The starting design is an antibody Fv set against an acylphosphatase from Bacillales, with VH on the target's loops and VL reaching across to a helix and the C-terminal end. All structures and binding effects here come from computation, and none is an experimental finding.

Target sequence: MVRKRIVVHGRVQGVGFRYHVYQQALRLGIHGWVKNLPDGTVEIDAEGPASRMEPFVEAVKKGSPASKVTHLDIRDAEPAGFQQFEIRY

Starting design: VH: QVQLVQSGAEVKKPGASVKVSCKASGYTFTGNVMHWVRQAPGQGLEYMGWIYEDDGSTNYAQKFQGRVTMTRDTSISTVYMEVRRLRSDDTAVYYCATQRGWEFVWGQGTLVTVSS VL: DIVMTQSPSSLSASVGDRVTITCRASQNILKDLHWYQHEPGKAPKLLIYAANKLAGGVTSRFSGSGSGTDFTLTISTLQPEDFATYYCLQNLIVPYTFGGGTKVDIK

Folding the sequences together gives this model.
Amino acid sequence: MVRKRIVVHGRVQGVGFRYHVYQQALRLGIHGWVKNLPDGTVEIDAEGPASRMEPFVEAVKKGSPASKVTHLDIRDAEPAGFQQFEIRY
Amino acid sequence: QVQLVQSGAEVKKPGASVKVSCKASGYTFTGNVMHWVRQAPGQGLEYMGWIYEDDGSTNYAQKFQGRVTMTRDTSISTVYMEVRRLRSDDTAVYYCATQRGWEFVWGQGTLVTVSS
Amino acid sequence: DIVMTQSPSSLSASVGDRVTITCRASQNILKDLHWYQHEPGKAPKLLIYAANKLAGGVTSRFSGSGSGTDFTLTISTLQPEDFATYYCLQNLIVPYTFGGGTKVDIK
């Protein structure tokens, strides 16, 4: 189990990006959360097997059809034991 | 704090055009999307579309395709929304809005009256 | 597009009444459902976000509930300033969509 804290930069709010991340997390079995930040970025806290995390991060980089991801800030964290993936506010 | 300030009310005749401005402050203009919504008298809120502030690309609700043009000027942090070939049923208050986190921050509204 | 169906479209009520308004989404929108109060000539005012969270500065007379497709806004004790039109909004799935509104009139 690995945990990644991700801040997504670019044209990522108002474009269905949180829903894209949510669907990818469900598809890949990633737990955690996604949230729009007031500065226009999107924050993700993701936890899952390393083999699933890699494709999850690639799906985040791809983004939703209307989005344009320009940069990810990624850092590792100790597993927190998330049991689901949710959209936070 | 994020603020959106719109241009003043307008009175137009059928067949004319109107261009409403929305000046943004309190955030990085090129990092966001500007949405436009209107409300006709006695009616509900109606979504018109959006413009990306960074490159000016647009997405219009199907009802407004071909009559609405949105543009922006990044040097003054301003978005414009133009409705052409105005009809009496285009009489409405027009709002710009931008998403801050999970909520919209709204402009004060611009009344456009179309009367012969 | 997600269709948001509000009910009722209008209602008449007296000060002090409990008012309940519903909103149904045509597909699952999780908890991404927000309630706005709208008075003519003013910008819409956010009341409830994420289905059940009270927006800053909003009186606790307003509350929300629901998830998935069925959502409810409740005004526990209607006050004179609450006579307005109320809208639900989903802004999870593009294009974002509003309900048709519920006009609350004085009886």
């Amino acid at each position: 189990m690995v945990r990644k804290r991700i801040v997504v930069h670019g044209r990522v709010q108002g474009v269905g990006f949180r829903y894209h991340v949510y669907q990818q997390a469900l598809r890949l079995g990633i737990h955690g959360w996604v949230k729009n930040l007031p500065d226009g970025t999107v924050e993700i806290d993701a936890e899952g097997p390393a083999s699933r995390m890699e494709p999850f991060v690639e799906a985040v980089k791809k983004g939703s059809p209307a989005s344009k991801v320009t940069h990810l800030d990624i850092r590792d964290a100790e597993p927190a034991g998330f049991q689901q993936f949710e959209i936070r506010y | 704090q994020v603020q959106l300030v719109q241009s003043g009310a307008e009175v137009k005749k059928p067949g004319a055009s109107v261009k409403v401005s929305c000046k943004a402050s309190g955030y990085t203009f090129t990092g966001n999307v500007m949405h436009w919504v209107r409300q006709a008298p006695g009616q509900g809120l109606e979504y018109m579309g959006w413009i990306y502030e960074d490159d000016g690309s647009t997405n219009y609700a199907q009802k407004f395709q071909g009559r609405v043009t949105m543009t922006r000027d990044t040097s003054i942090s301003t978005v414009y929304m133009e409705v052409r070939r105005l009809r009496s049923d285009d009489t409405a208050v027009y709002y710009c809005a931008t998403q801050r986190g999970w909520e919209f921050v709204w402009g004060q509204g611009t009344l456009v009256t179309v009367s012969s | 597009d997600i269709v948001m169906t509000q009910s009722p479209s209008s209602l008449s009520a007296s000060v002090g009444d409990r008012v309940t308004i519903t909103c149904r989404a045509s597909q699952n929108i999780l908890k991404d459902l927000h309630w706005y109060q709208h008075e003519p000539g003013k910008a819409p005012k956010l009341l409830i976000y994420a289905a059940n969270k009270l927006a800053g500065g909003v009186t606790s007379r307003f509350s929300g509930s629901g998830s998935g497709t069925d959502f409810t806004l409740t005004i526990s004790t209607l006050q004179p300033e609450d006579f307005a039109t109320y809208y639900c909004l989903q802004n999870l799935i593009v294009p974002y969509t509003f309900g048709g509104g519920t006009k609350v009139d004085i009886k």

Numbering runs sequentially along each chain. Binder residues carry VH or VL, and unlabelled residues belong to the target.

VH Y52 and VH D55 meet the loop residue R11, while the backbone of VH G101 hydrogen-bonds to Q13 and N36. VL CDR-L3 lies along G14, V15, R18 and Y19, and VL L30 rests against Y22 and I87. VL D32 forms a salt bridge with R18 and a hydrogen bond with Y89, whose ring is also flanked by VH W102, VL Y49 and VL A50. Each mutant is compared with the incumbent, the best design so far, which at first is this one.

If VL L92G were made, binding would probably be severely compromised. The CDR-L3 leucine lies against Y19 on the helix and I87 on a strand, and with glycine the model cannot place the binder reliably. Losing that hydrophobic bridge is a likely cause, perhaps along with a floppier loop. The leucine stays.

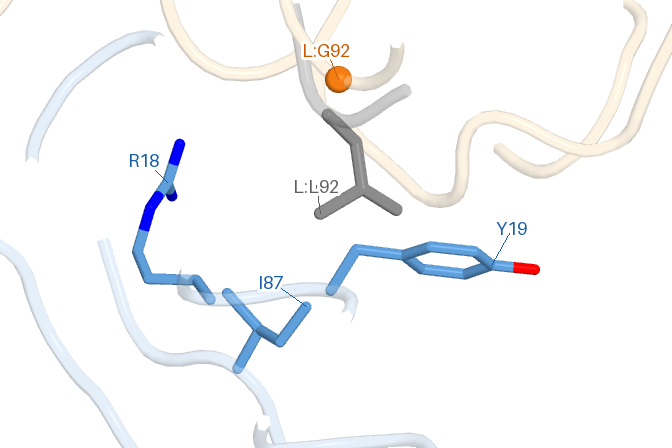
VL L92G beside R18, Y19 and I87, with the old side chain in gray, the new in orange and target residues in blue. Each close-up shows one of several predicted models, with close polar atoms joined by dashes; the text goes by what most predictions agree on, which may be fewer bonds.

Introducing VL A50I is predicted to lower binding sharply. The alanine's methyl group in CDR-L2 touches Y89, whereas the isoleucine mutant has no trustworthy docked structure. A bulky, branched side chain probably does not fit so near the ring, and alanine is retained.

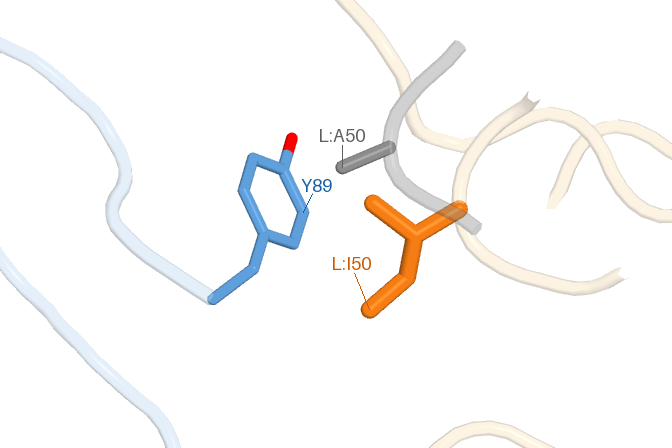
VL A50I with target Y89.

Predicted binding after VH G31E remains comparable. This CDR-H1 glycine makes no lasting contact, and the glutamate only grazes G10, while VL L92 loses touch with I87. The added charge seems to find no partner, and the incumbent stands.

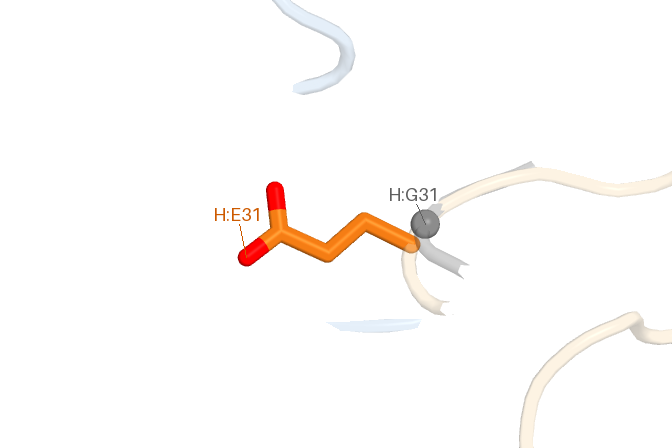
VH G31E, with no target residue near enough to be drawn.

With VL I93F, binding would probably be much weaker. The CDR-L3 isoleucine leans on Y19, and the phenylalanine mutant does not settle into a dependable pose. Two aromatic rings can stack well, but this site may lack the room or the angle for it. The edit is dropped.

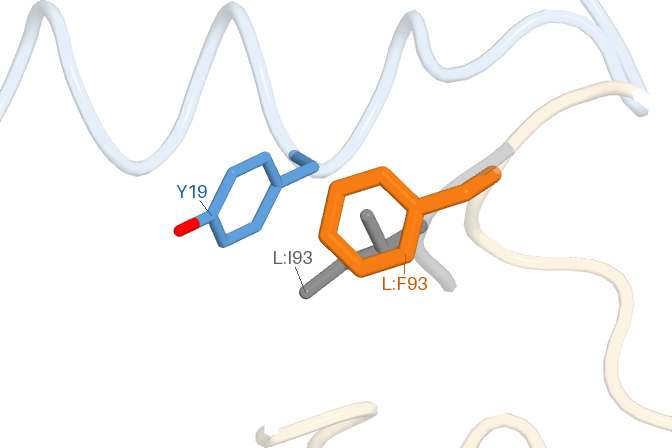
VL I93F with target Y19.

Introducing VL I93Q is expected to lower binding steeply. The isoleucine contact with Y19 again gives way to an uncertain complex. Glutamine is long and polar where phenylalanine is large and flat, so together they suggest a preference for a compact aliphatic group. Isoleucine remains.

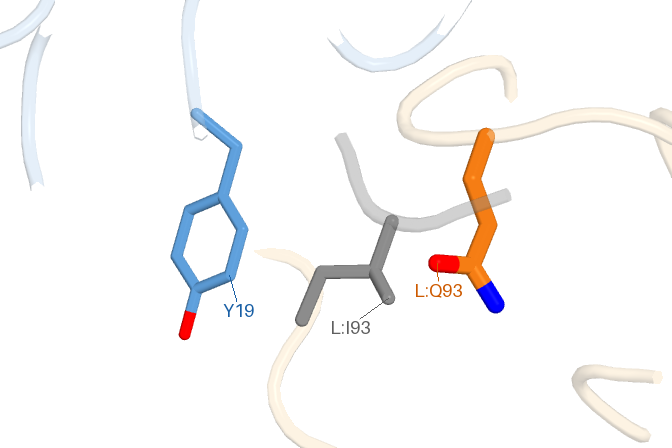
VL I93Q with target Y19.

Modelled binding after VL V94P improves. Valine touches V15, and proline keeps that contact while extending to G16. Elsewhere, VH D55 gains a salt bridge with K68. The proline ring may fit closely against this glycine-rich target loop while stiffening CDR-L3. This mutant becomes the incumbent.

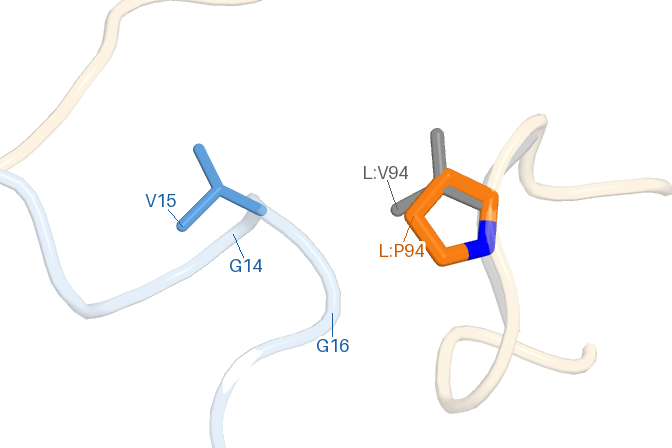
VL V94P beside G14, V15 and G16.

If VH D55E were made, binding would probably be compromised. In the incumbent this CDR-H2 aspartate pairs with K68, but the longer glutamate pairs with R11. VH D54 also picks up R11 and VH Y52 reaches A66, yet the hydrogen bonds from VH Y52 to the R11 backbone and from VH S57 to R11 disappear. The extra methylene appears to rearrange the polar network at a net cost, so aspartate is kept.

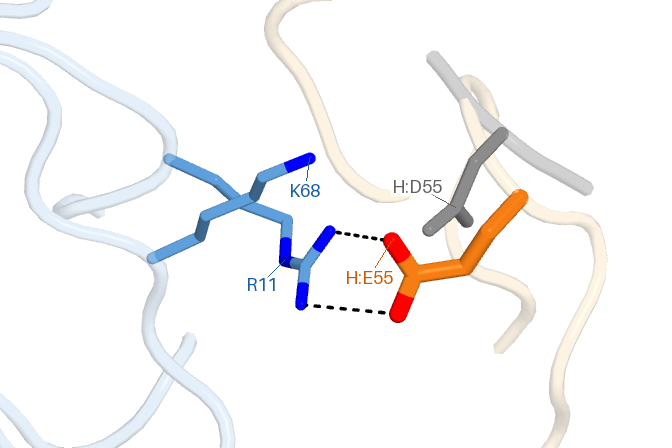
VH D55E with R11 and K68, the old binder superimposed on the new pose.

Introducing VL N91E is predicted to raise binding. Both asparagine and glutamate hydrogen-bond to R18 through their backbone, so the contacts alone do not explain the gain. A negative charge near the arginine is plausibly favorable, although no salt bridge shows in this mutant. It takes over as incumbent, carrying VL V94P with it.

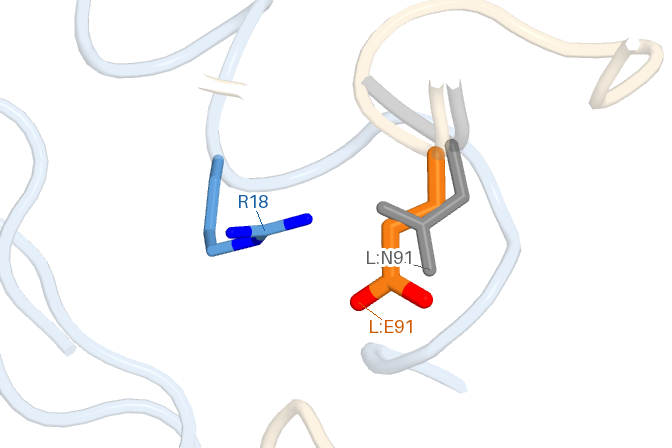
VL N91E with target R18.

Computed binding after VL I93V stays about level. Valine rests on Y19 just as isoleucine does. It is shorter by one carbon but still branched and nonpolar, which fits the apparent preference for a compact aliphatic group. With no clear gain, the incumbent keeps isoleucine.

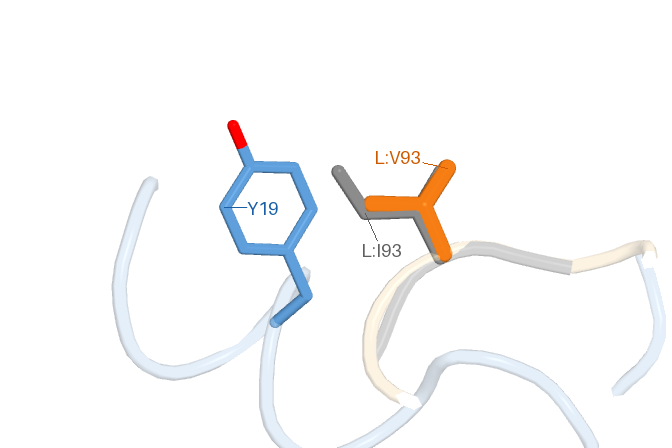
VL I93V with target Y19.

If VL L30I were made, binding would probably be largely untouched. The CDR-L1 leucine spans Y22 and I87, while isoleucine reaches only Y22. This position's contact with I87 therefore looks dispensable, at least while the tyrosine stays covered. The edit is not carried forward.

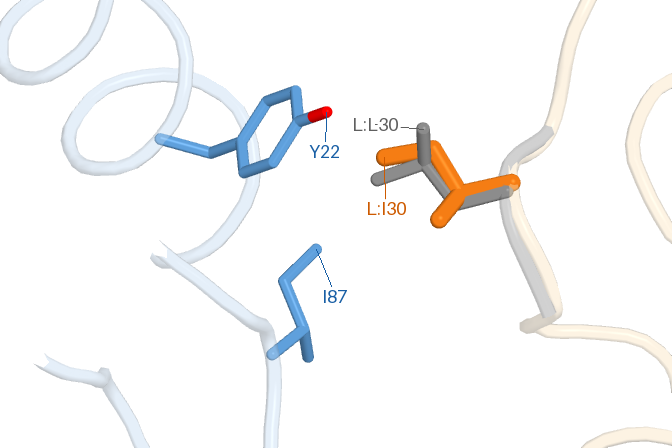
VL L30I with Y22 and I87.

Introducing VL L92A is expected to lower binding drastically. The leucine's contacts with Y19 and I87 are replaced by a pose too uncertain to interpret. Alanine lacks glycine's unusual flexibility and fares badly too, which points to the missing hydrophobic bulk as the shared problem. The incumbent is unchanged.

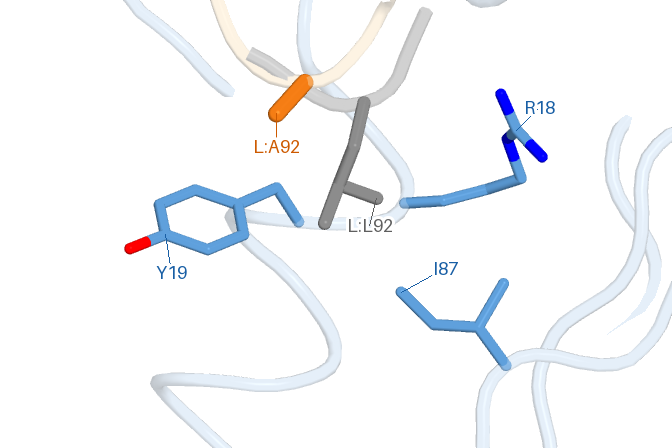
VL L92A beside R18, Y19 and I87.

Predicted binding after VH Y52D improves. The CDR-H2 tyrosine lies against R11 and hydrogen-bonds to its backbone. Aspartate gives up that bond but stays in contact and forms a salt bridge with the arginine. VH S57 loses its hydrogen bond to R11, while VH R100 gains one to the P38 backbone and comes to rest on D39. Direct charge pairing probably outweighs the losses, with possible help from the new CDR-H3 contacts. This is the new incumbent.

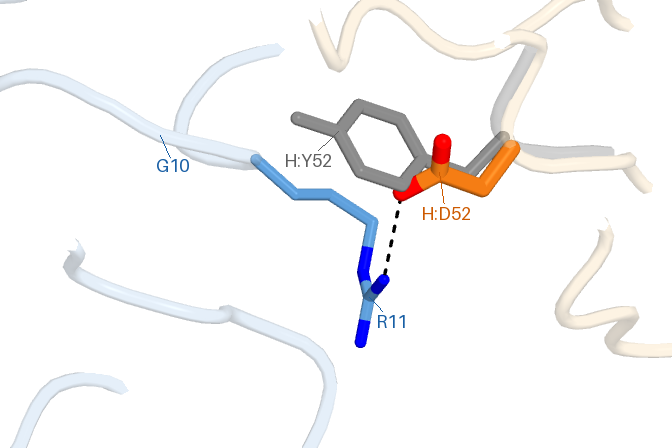
VH Y52D with G10 and R11.

With VL Y96W, binding would probably be stronger. The CDR-L3 tyrosine touches G14 and hydrogen-bonds to its backbone, whereas tryptophan has no persistent contact with the target. Around it, VL E91 gains a salt bridge with R18, and VL K53 replaces VL Y49 against Y89. The hydrogen bonds from VH Q99 to the G14 backbone and from the VH G101 backbone to N36 are lost. Any benefit thus seems indirect, perhaps because the larger ring reseats the neighboring loops. The edit joins the incumbent.

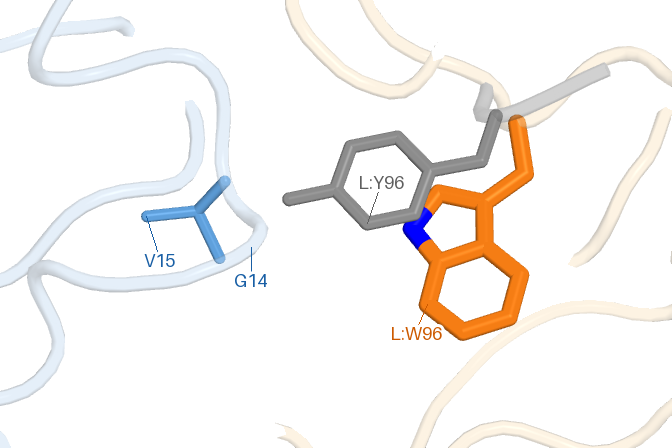
VL Y96W beside G14 and V15.

Introducing VL I93V into this updated incumbent is predicted to leave binding intact. Either side chain meets Y19, and with valine VL Y49 returns to Y89 without evident benefit. The two branched residues look interchangeable in both backgrounds, and isoleucine stays.

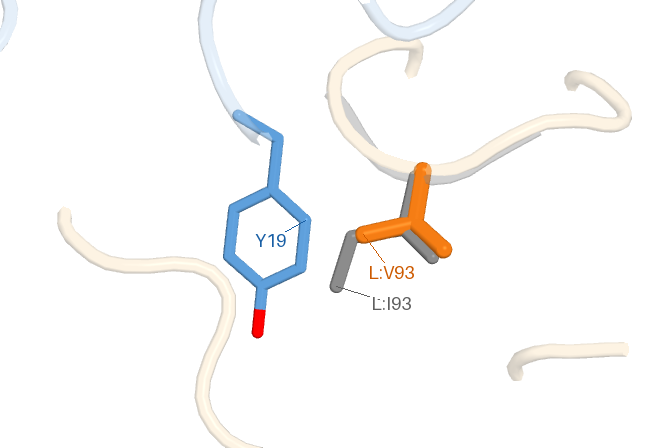
VL I93V with target Y19.

Modelled binding after VH N32L remains comparable. The CDR-H1 asparagine only brushes G40, and leucine holds no regular contact at all. A nonpolar side chain apparently finds nothing to bury against at this edge of the interface. The edit is set aside.

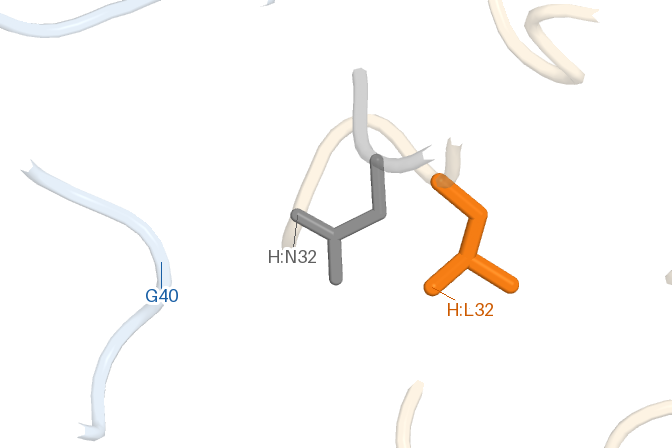
VH N32L with target G40.

If VL L33V were made, binding would probably be much the same. Neither residue at this CDR-L1 position engages the target consistently. The adjacent VL D32 loses its close packing with Y89, evidently at little cost. The incumbent holds.

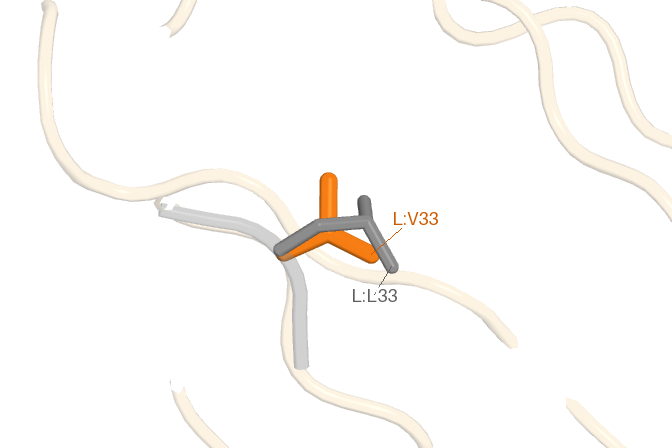
VL L33V, with no target residue within drawing range.

The best design overall combines VH Y52D with VL N91E, VL V94P and VL Y96W. It is predicted to bind far better than the starting design, and its interface is modelled with confidence.

Final design: VH: QVQLVQSGAEVKKPGASVKVSCKASGYTFTGNVMHWVRQAPGQGLEYMGWIDEDDGSTNYAQKFQGRVTMTRDTSISTVYMEVRRLRSDDTAVYYCATQRGWEFVWGQGTLVTVSS VL: DIVMTQSPSSLSASVGDRVTITCRASQNILKDLHWYQHEPGKAPKLLIYAANKLAGGVTSRFSGSGSGTDFTLTISTLQPEDFATYYCLQELIPPWTFGGGTKVDIK

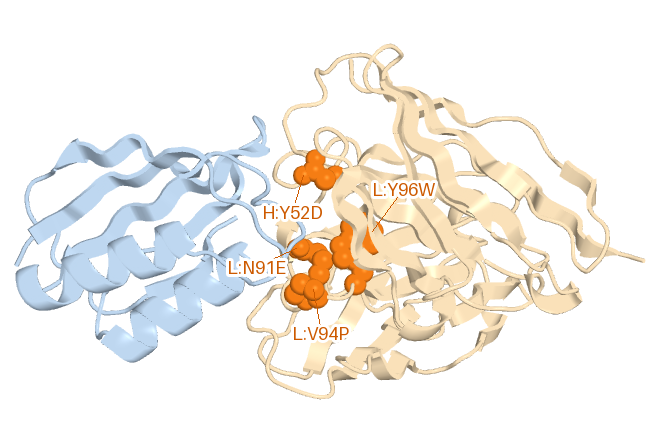
The whole final complex, with the target in pale blue, the binder in pale orange and the side chains that differ from the start as orange spheres.

For this target, the predictions favor acidic side chains facing its basic residues. VH D52 and VH D55 pair with R11, VH D55 also reaches K68, and VL D32 and VL E91 pair with R18. Length matters as well as charge, since aspartate is preferred to glutamate at VH 55.

The aromatic surface calls for closely fitted nonpolar groups: leucine at VL 92 against Y19 and I87, isoleucine or valine at VL 93 against Y19, leucine or isoleucine at VL 30 against Y22, and a small alanine at VL 50 beside Y89. Proline at VL 94 suits V15 and G16, and tryptophan at VL 96 is favored despite lacking a stable contact of its own. VH W50 covers R11 and V15, and VH W102 covers R18, N36 and Y89, though neither position has been varied.

The predictions argue most strongly against shrinking VL 92 to alanine or glycine, enlarging VL 50 to isoleucine, and placing phenylalanine or glutamine at VL 93. The edits tried at VH 31, VH 32 and VL 33, which have little or no contact with the target, offer no clear computed gain.